# Nanobody edits against a bacterial carboxymuconolactone decarboxylase-like domain

This site asks a binder to cover nonpolar helical surface while satisfying the charged and polar groups around it. The target is a bacterial carboxymuconolactone decarboxylase-like domain-containing protein.

Target sequence: MKKYNPRLQAAIFEVVDNQMSAGDPPETKETFERLLGEGFSKEDVKKLIGQAICVEIYCIGKYREEFDRERYIRNLRNLPKEPEE

Starting nanobody (VHH) sequence: QVQLVESGGGLVQAGGSLRLSCAASGYISNNYWYGWFRQAPGKEREGVAAMNSSGDFALYADSVKGRFTISRDKGKNTVYLQMDSLKPEDTATYYCAALYMGGRSRGDNHWGQGTQVTVSS

Folding the sequences together gives this model.
Amino acid sequence: MKKYNPRLQAAIFEVVDNQMSAGDPPETKETFERLLGEGFSKEDVKKLIGQAICVEIYCIGKYREEFDRERYIRNLRNLPKEPEE
Amino acid sequence: QVQLVESGGGLVQAGGSLRLSCAASGYISNNYWYGWFRQAPGKEREGVAAMNSSGDFALYADSVKGRFTISRDKGKNTVYLQMDSLKPEDTATYYCAALYMGGRSRGDNHWGQGTQVTVSS
């Protein structure tokens, strides 16, 4: 998601950073490295992964669902294609 | 193993306030968000509020926005739900949850046993 909301963006980046630090799911770091290799900048890679995180946060807020690892990993693998619900 | 224990529920008249607490036993990593959910008899469990690990971002269900506030005291390992302007439709069992943000699917979440909130008209 490219919308400007600094509190939401900071919360999304917190999730990305924490996943990377924990190495869990491992697909987050793998996707980070893949997109860098495809020529995206570090900032753009983080924003792209953030779009997949944003789907999960939106689903928590709107559908009152929990984080869906399978959906998230599917969206990561399809980046830079826009994530789907 | 982390355990979550809710308290602060009770009977209150419409328009009143309650403050729910959720005490965690043990360490919850920064890869968790915190949430409050509720379930009324005959209904599916629904999310009420969620808060990120650092506590500086929160989401609310439309039905409680402006009336409920989620907060956290990191020093006491406790999450709160301040409920103001309560309505009879807020009557439910309220559960706190630690929601894992990116690991295994739903098996990594932690749930409390619930606390009853009853709002009389």

The target's helices present nonpolar L8, A11, V15, I57 and I60 alongside R7, E14, N18, Q19 and R69, while its loops add D24, P25, R64, E66 and F67. All structures and binding effects described here come from calculation, not experiment. Numbering is sequential along each chain rather than by an antibody scheme. Each design is compared with the parent sequence, meaning the best design up to that point.

## G103K

G103K, in CDR3, makes predicted binding much weaker. The glycine only grazes target R69, whereas lysine packs against P25 and R69, and binder R106 gains contact with target D24. Placing a long, positive side chain beside an arginine may cost more than the added packing returns.

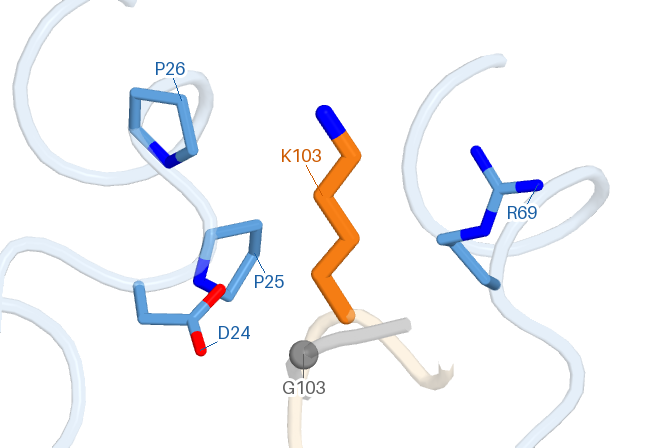
Close-up of G103K near target D24, P25, P26 and R69, with the old side chain gray, the new one orange and target residues blue. These views use one predicted model apiece and draw its polar contacts as dashes; the text goes by what most predictions agree on, which may be fewer bonds.

## W33R

With W33R in CDR1, predicted affinity is far lower. Tryptophan lies against target A11, V15 and I57, and the arginine design yields no reliable model of the complex. A charged group is probably a poor substitute for a broad ring on this nonpolar patch.

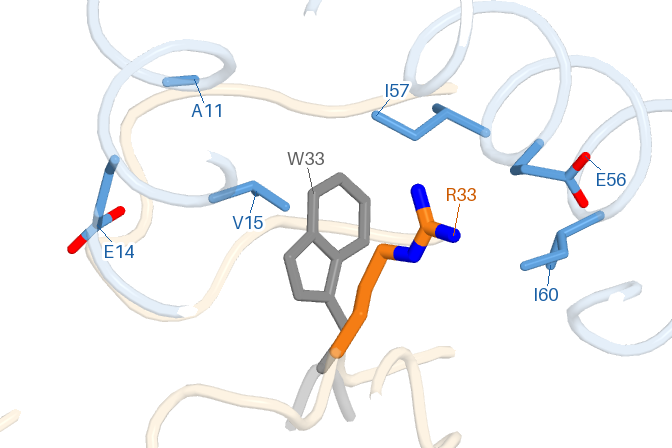
W33R with target A11, E14, V15, E56, I57 and I60.

## G102V

Predicted binding is weaker for G102V in CDR3. Glycine sits lightly against target Q19, D24, P25, F67 and R69. Valine packs on Q19 and D24, but binder N52 and S54 each lose a hydrogen bond to target E14. The branched side chain may shift the nanobody enough to disturb CDR2.

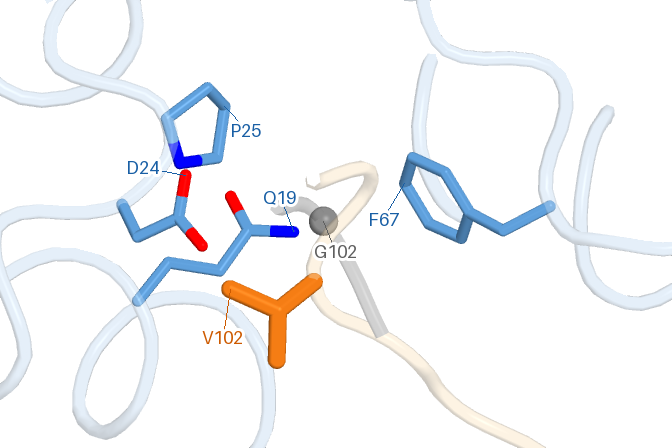
G102V beside target Q19, D24, P25 and F67.

## S53R

S53R, in CDR2, leaves predicted affinity essentially unchanged, and the parent sequence stays. Serine hydrogen-bonds to target E14 through the backbone, while arginine hardly reaches E14 and forms no salt bridge. Binder S54 also loses its backbone bond to E14, and N30 loses packing and a hydrogen bond with target N18. The contacts do not explain why these losses are tolerated.

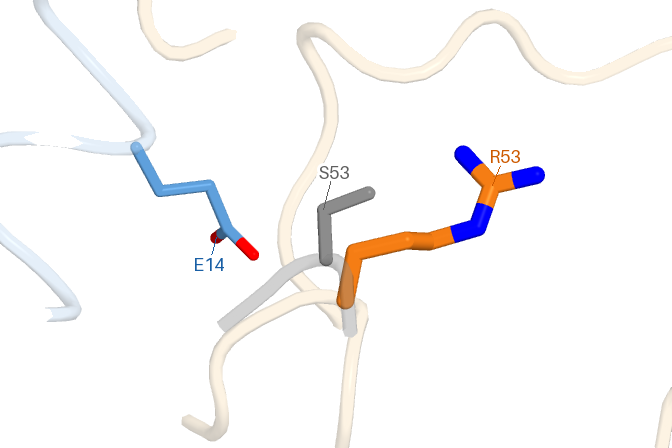
S53R and target E14.

## N52R

The CDR2 edit N52R gives much lower predicted affinity. Asparagine packs on target A11 and E14 and hydrogen-bonds to E14; arginine keeps the A11 contact and forms a salt bridge with E14. Binder L59 and R106 gain packing, but N30 and N31 no longer pack on target N18, and S53 loses its backbone bond to E14. The larger residue appears to unsettle its neighbours despite the matching charge.

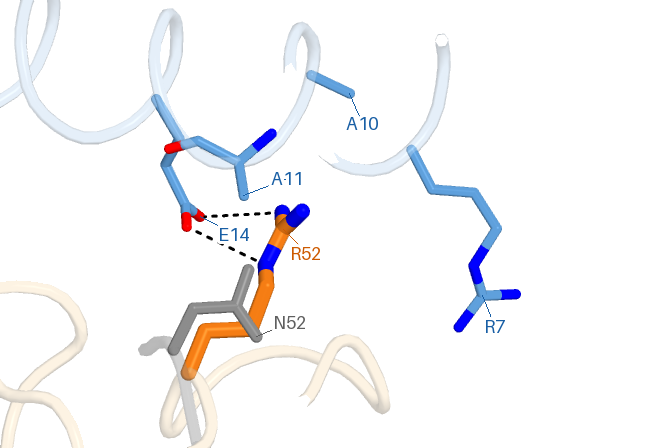
N52R among target R7, A10, A11 and E14.

## G103A

G103A weakens predicted binding. In place of glycine's faint contact with target R69, alanine packs on P25, F67 and R69 and makes a backbone hydrogen bond to R69. Binder N109, however, loses its hydrogen bond to target E66. Since lysine also fares poorly, this CDR3 position may depend on glycine's small size or backbone freedom.

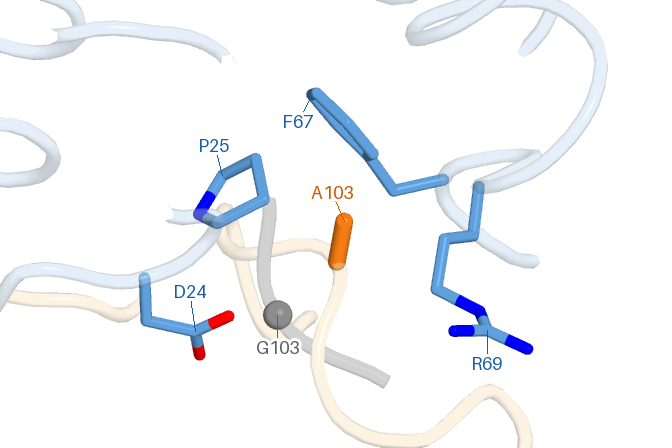
G103A with target D24, P25, F67 and R69.

## F57L

Predicted affinity is lower with F57L in CDR2. Leucine contacts the same target residues as phenylalanine, R7, L8 and A11, and binder D56 is no longer close to the like-charged target E14. Neither observation accounts for the decline, though a flat ring may cover this helix more fully.

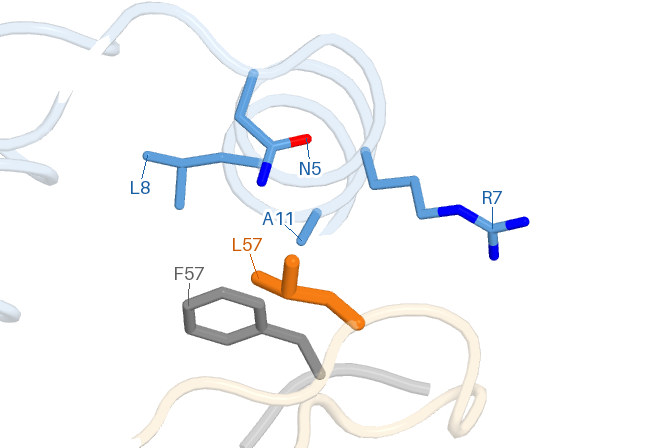
F57L against target N5, R7, L8 and A11.

## F57I

For F57I, predicted binding is much weaker. Isoleucine also retains packing on target R7, L8 and A11, but binder S53 and S54 lose all their hydrogen bonds to target E14. Both aliphatic replacements lack the ring, and branching next to the backbone may additionally distort CDR2.

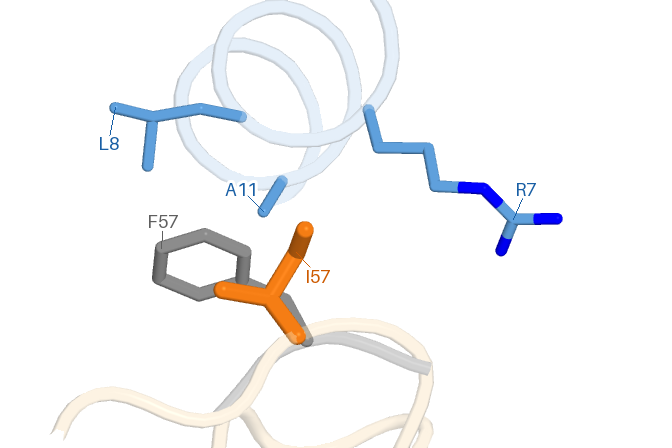
F57I against target R7, L8 and A11.

## N52M

N52M lowers predicted affinity sharply. Asparagine packs on target A11 and E14 and hydrogen-bonds to the latter, whereas the methionine design has no dependable docking position. Methionine is longer and cannot supply that bond, which suggests, together with N52R, that the position needs a compact polar residue.

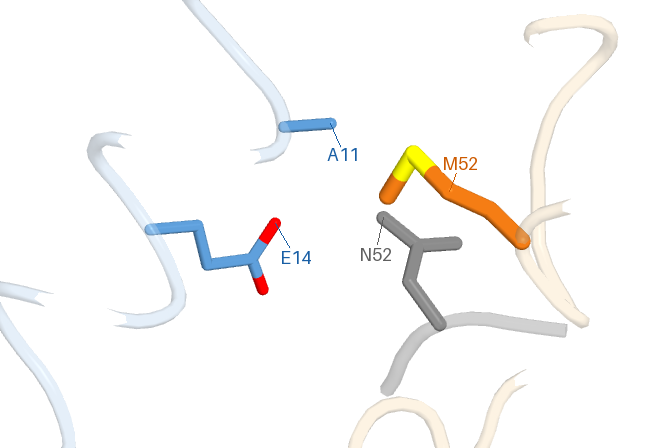
N52M near target A11 and E14.

## L59K

Predicted binding is about the same after L59K in CDR2, so the edit is not carried forward. Leucine only brushes target I57 and G61, while lysine hydrogen-bonds to the backbone of target I57, Y58 and I60. Binder R104 gains packing and a salt bridge with target D24, and D56 moves away from target E14. The cost of stripping water from the lysine may cancel these gains.

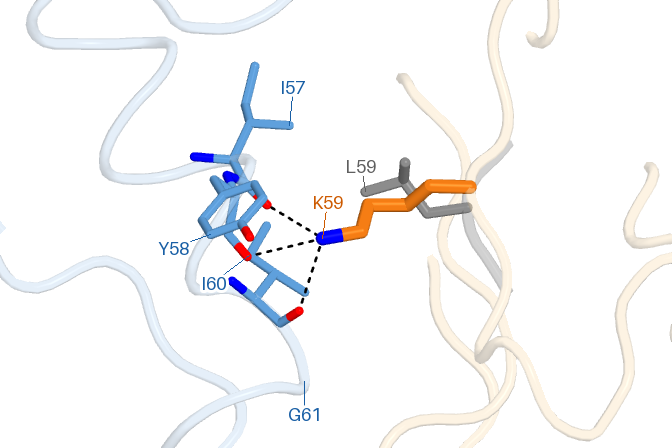
L59K with target I57, Y58, I60 and G61.

## W33V

W33V results in far weaker predicted binding. No trustworthy arrangement of the complex emerges once valine replaces the ring that covers target A11, V15 and I57. Valine is nonpolar but small, so this patch seems to need breadth as well as hydrophobicity.

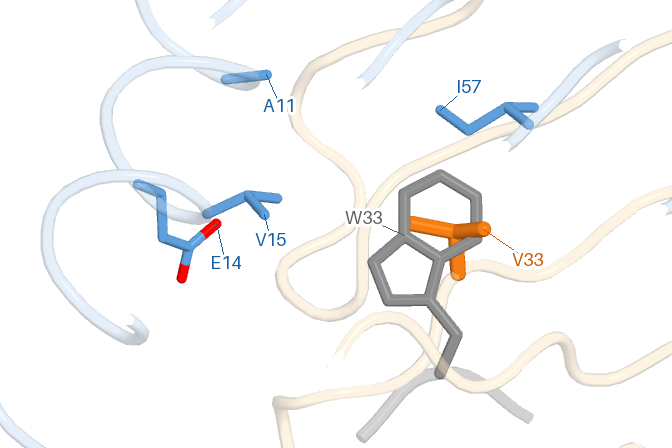
W33V with target A11, E14, V15 and I57.

## A50D

With A50D in CDR2, predicted affinity is higher, and this design becomes the parent sequence. Alanine scarcely meets target I60; aspartate packs on it and forms a salt bridge with target R64. Binder F57 gains packing on target I57, and L59 on I60 and G61, although W33 loses contact with A11. A short acid that reaches the arginine plausibly seats this side of the interface more closely.

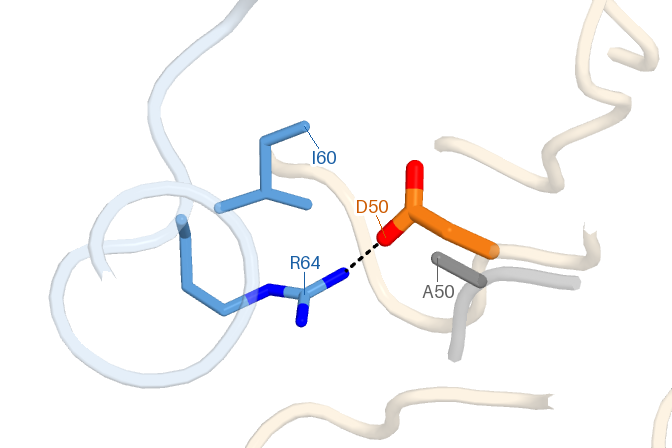
A50D beside target I60 and R64.

## Y100A

Y100A, in CDR3, makes predicted binding stronger and joins A50D in the parent sequence. Tyrosine packs on and hydrogen-bonds to target D24, whereas alanine just grazes F67. A salt bridge from binder R104 to D24 is also lost. In exchange, binder N31 packs on target Q19 and hydrogen-bonds to the D24 backbone, and framework R45 forms a salt bridge with target E66. Removing the ring may let the surrounding residues settle more favorably.

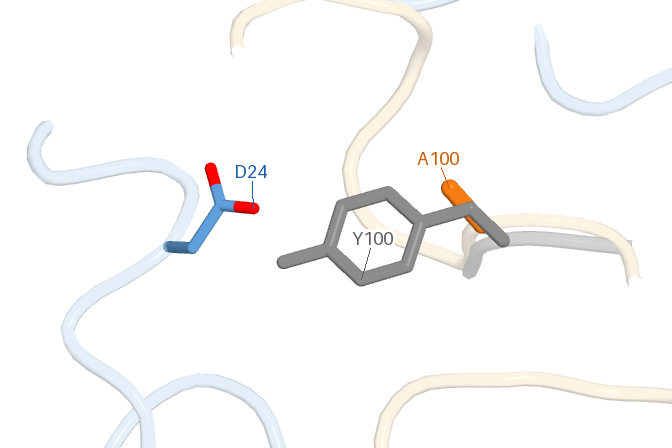
Y100A and target D24.

## N30L

The CDR1 edit N30L has little effect on predicted affinity and is not retained. Leucine keeps the backbone hydrogen bond to target N18 but gives up asparagine's side-chain bond and packing. Binder R45 loses its salt bridge to target E66, and D108 approaches the like-charged target D24. The N30 side chain therefore seems to contribute little.

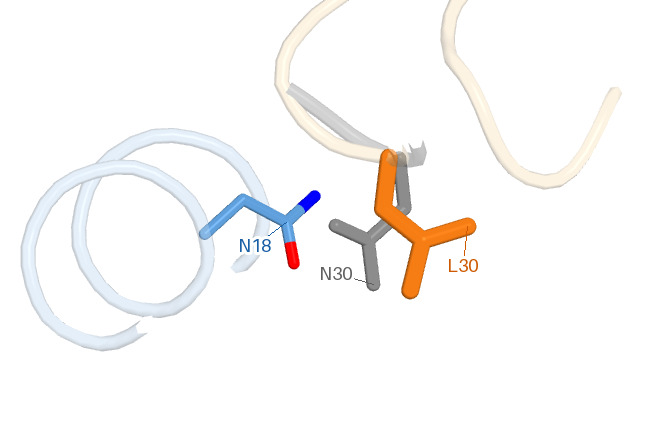
N30L and target N18.

## D56V

Predicted affinity is much lower for D56V in CDR2. Aspartate sits near target E14, an apparently repulsive pairing, but with valine the nanobody docks differently and residue 56 makes a backbone hydrogen bond to target K2. Aspartate may help shape the loop, although the contacts do not establish this.

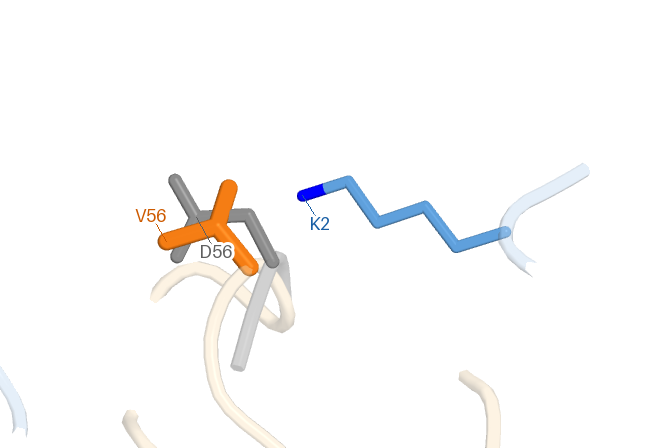
D56V near target K2, with the old binder superimposed on the new pose.

## N52Y

N52Y makes predicted binding far weaker. The parent's asparagine packs on and hydrogen-bonds to target E14, and with tyrosine the complex cannot be modelled with confidence. Like arginine and methionine, tyrosine is probably too large here, even though it can donate a hydrogen bond.

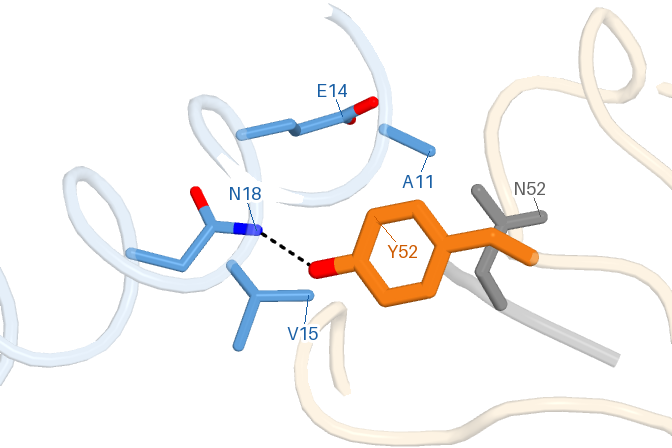
N52Y among target A11, E14, V15 and N18.

## Final design

The best design overall is A50D/Y100A. Its predicted binding is much stronger than that of the starting nanobody, and its interface is modelled with confidence.

Final sequence: QVQLVESGGGLVQAGGSLRLSCAASGYISNNYWYGWFRQAPGKEREGVADMNSSGDFALYADSVKGRFTISRDKGKNTVYLQMDSLKPEDTATYYCAALAMGGRSRGDNHWGQGTQVTVSS

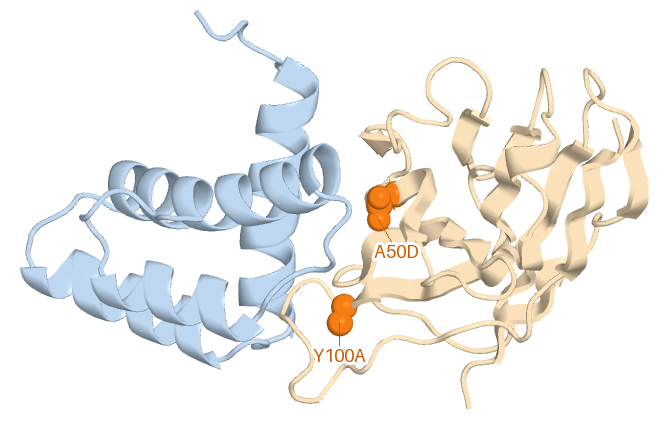
The whole final complex, with the target pale blue, the binder pale orange and the side chains that differ from the start as orange spheres.

## What the target wants from a binder

The predictions favor aromatic coverage of the target's helices, with binder W33 on V15 and I57, and binder F57 on R7, L8, A11 and I57. Binder M101, never varied, adds packing on target V15 and F67. Target E14 is best met by compact hydrogen-bonding residues, N52 supported by the S53 backbone and S54, while target R64 suits a short acid at binder position 50.

In CDR3, the predictions favor little bulk: alanine at 100 and glycine at 102 and 103. Binder positions 30, 53 and 59 each tolerate the one replacement tried, without benefit.

The edits to avoid are those that remove the rings at 33 or 57, enlarge 52, add side chains at 102 or 103, or replace D56 with valine to relieve its apparent repulsion. A new contact or salt bridge does not by itself raise predicted affinity, and each needs weighing against what the rest of the interface loses.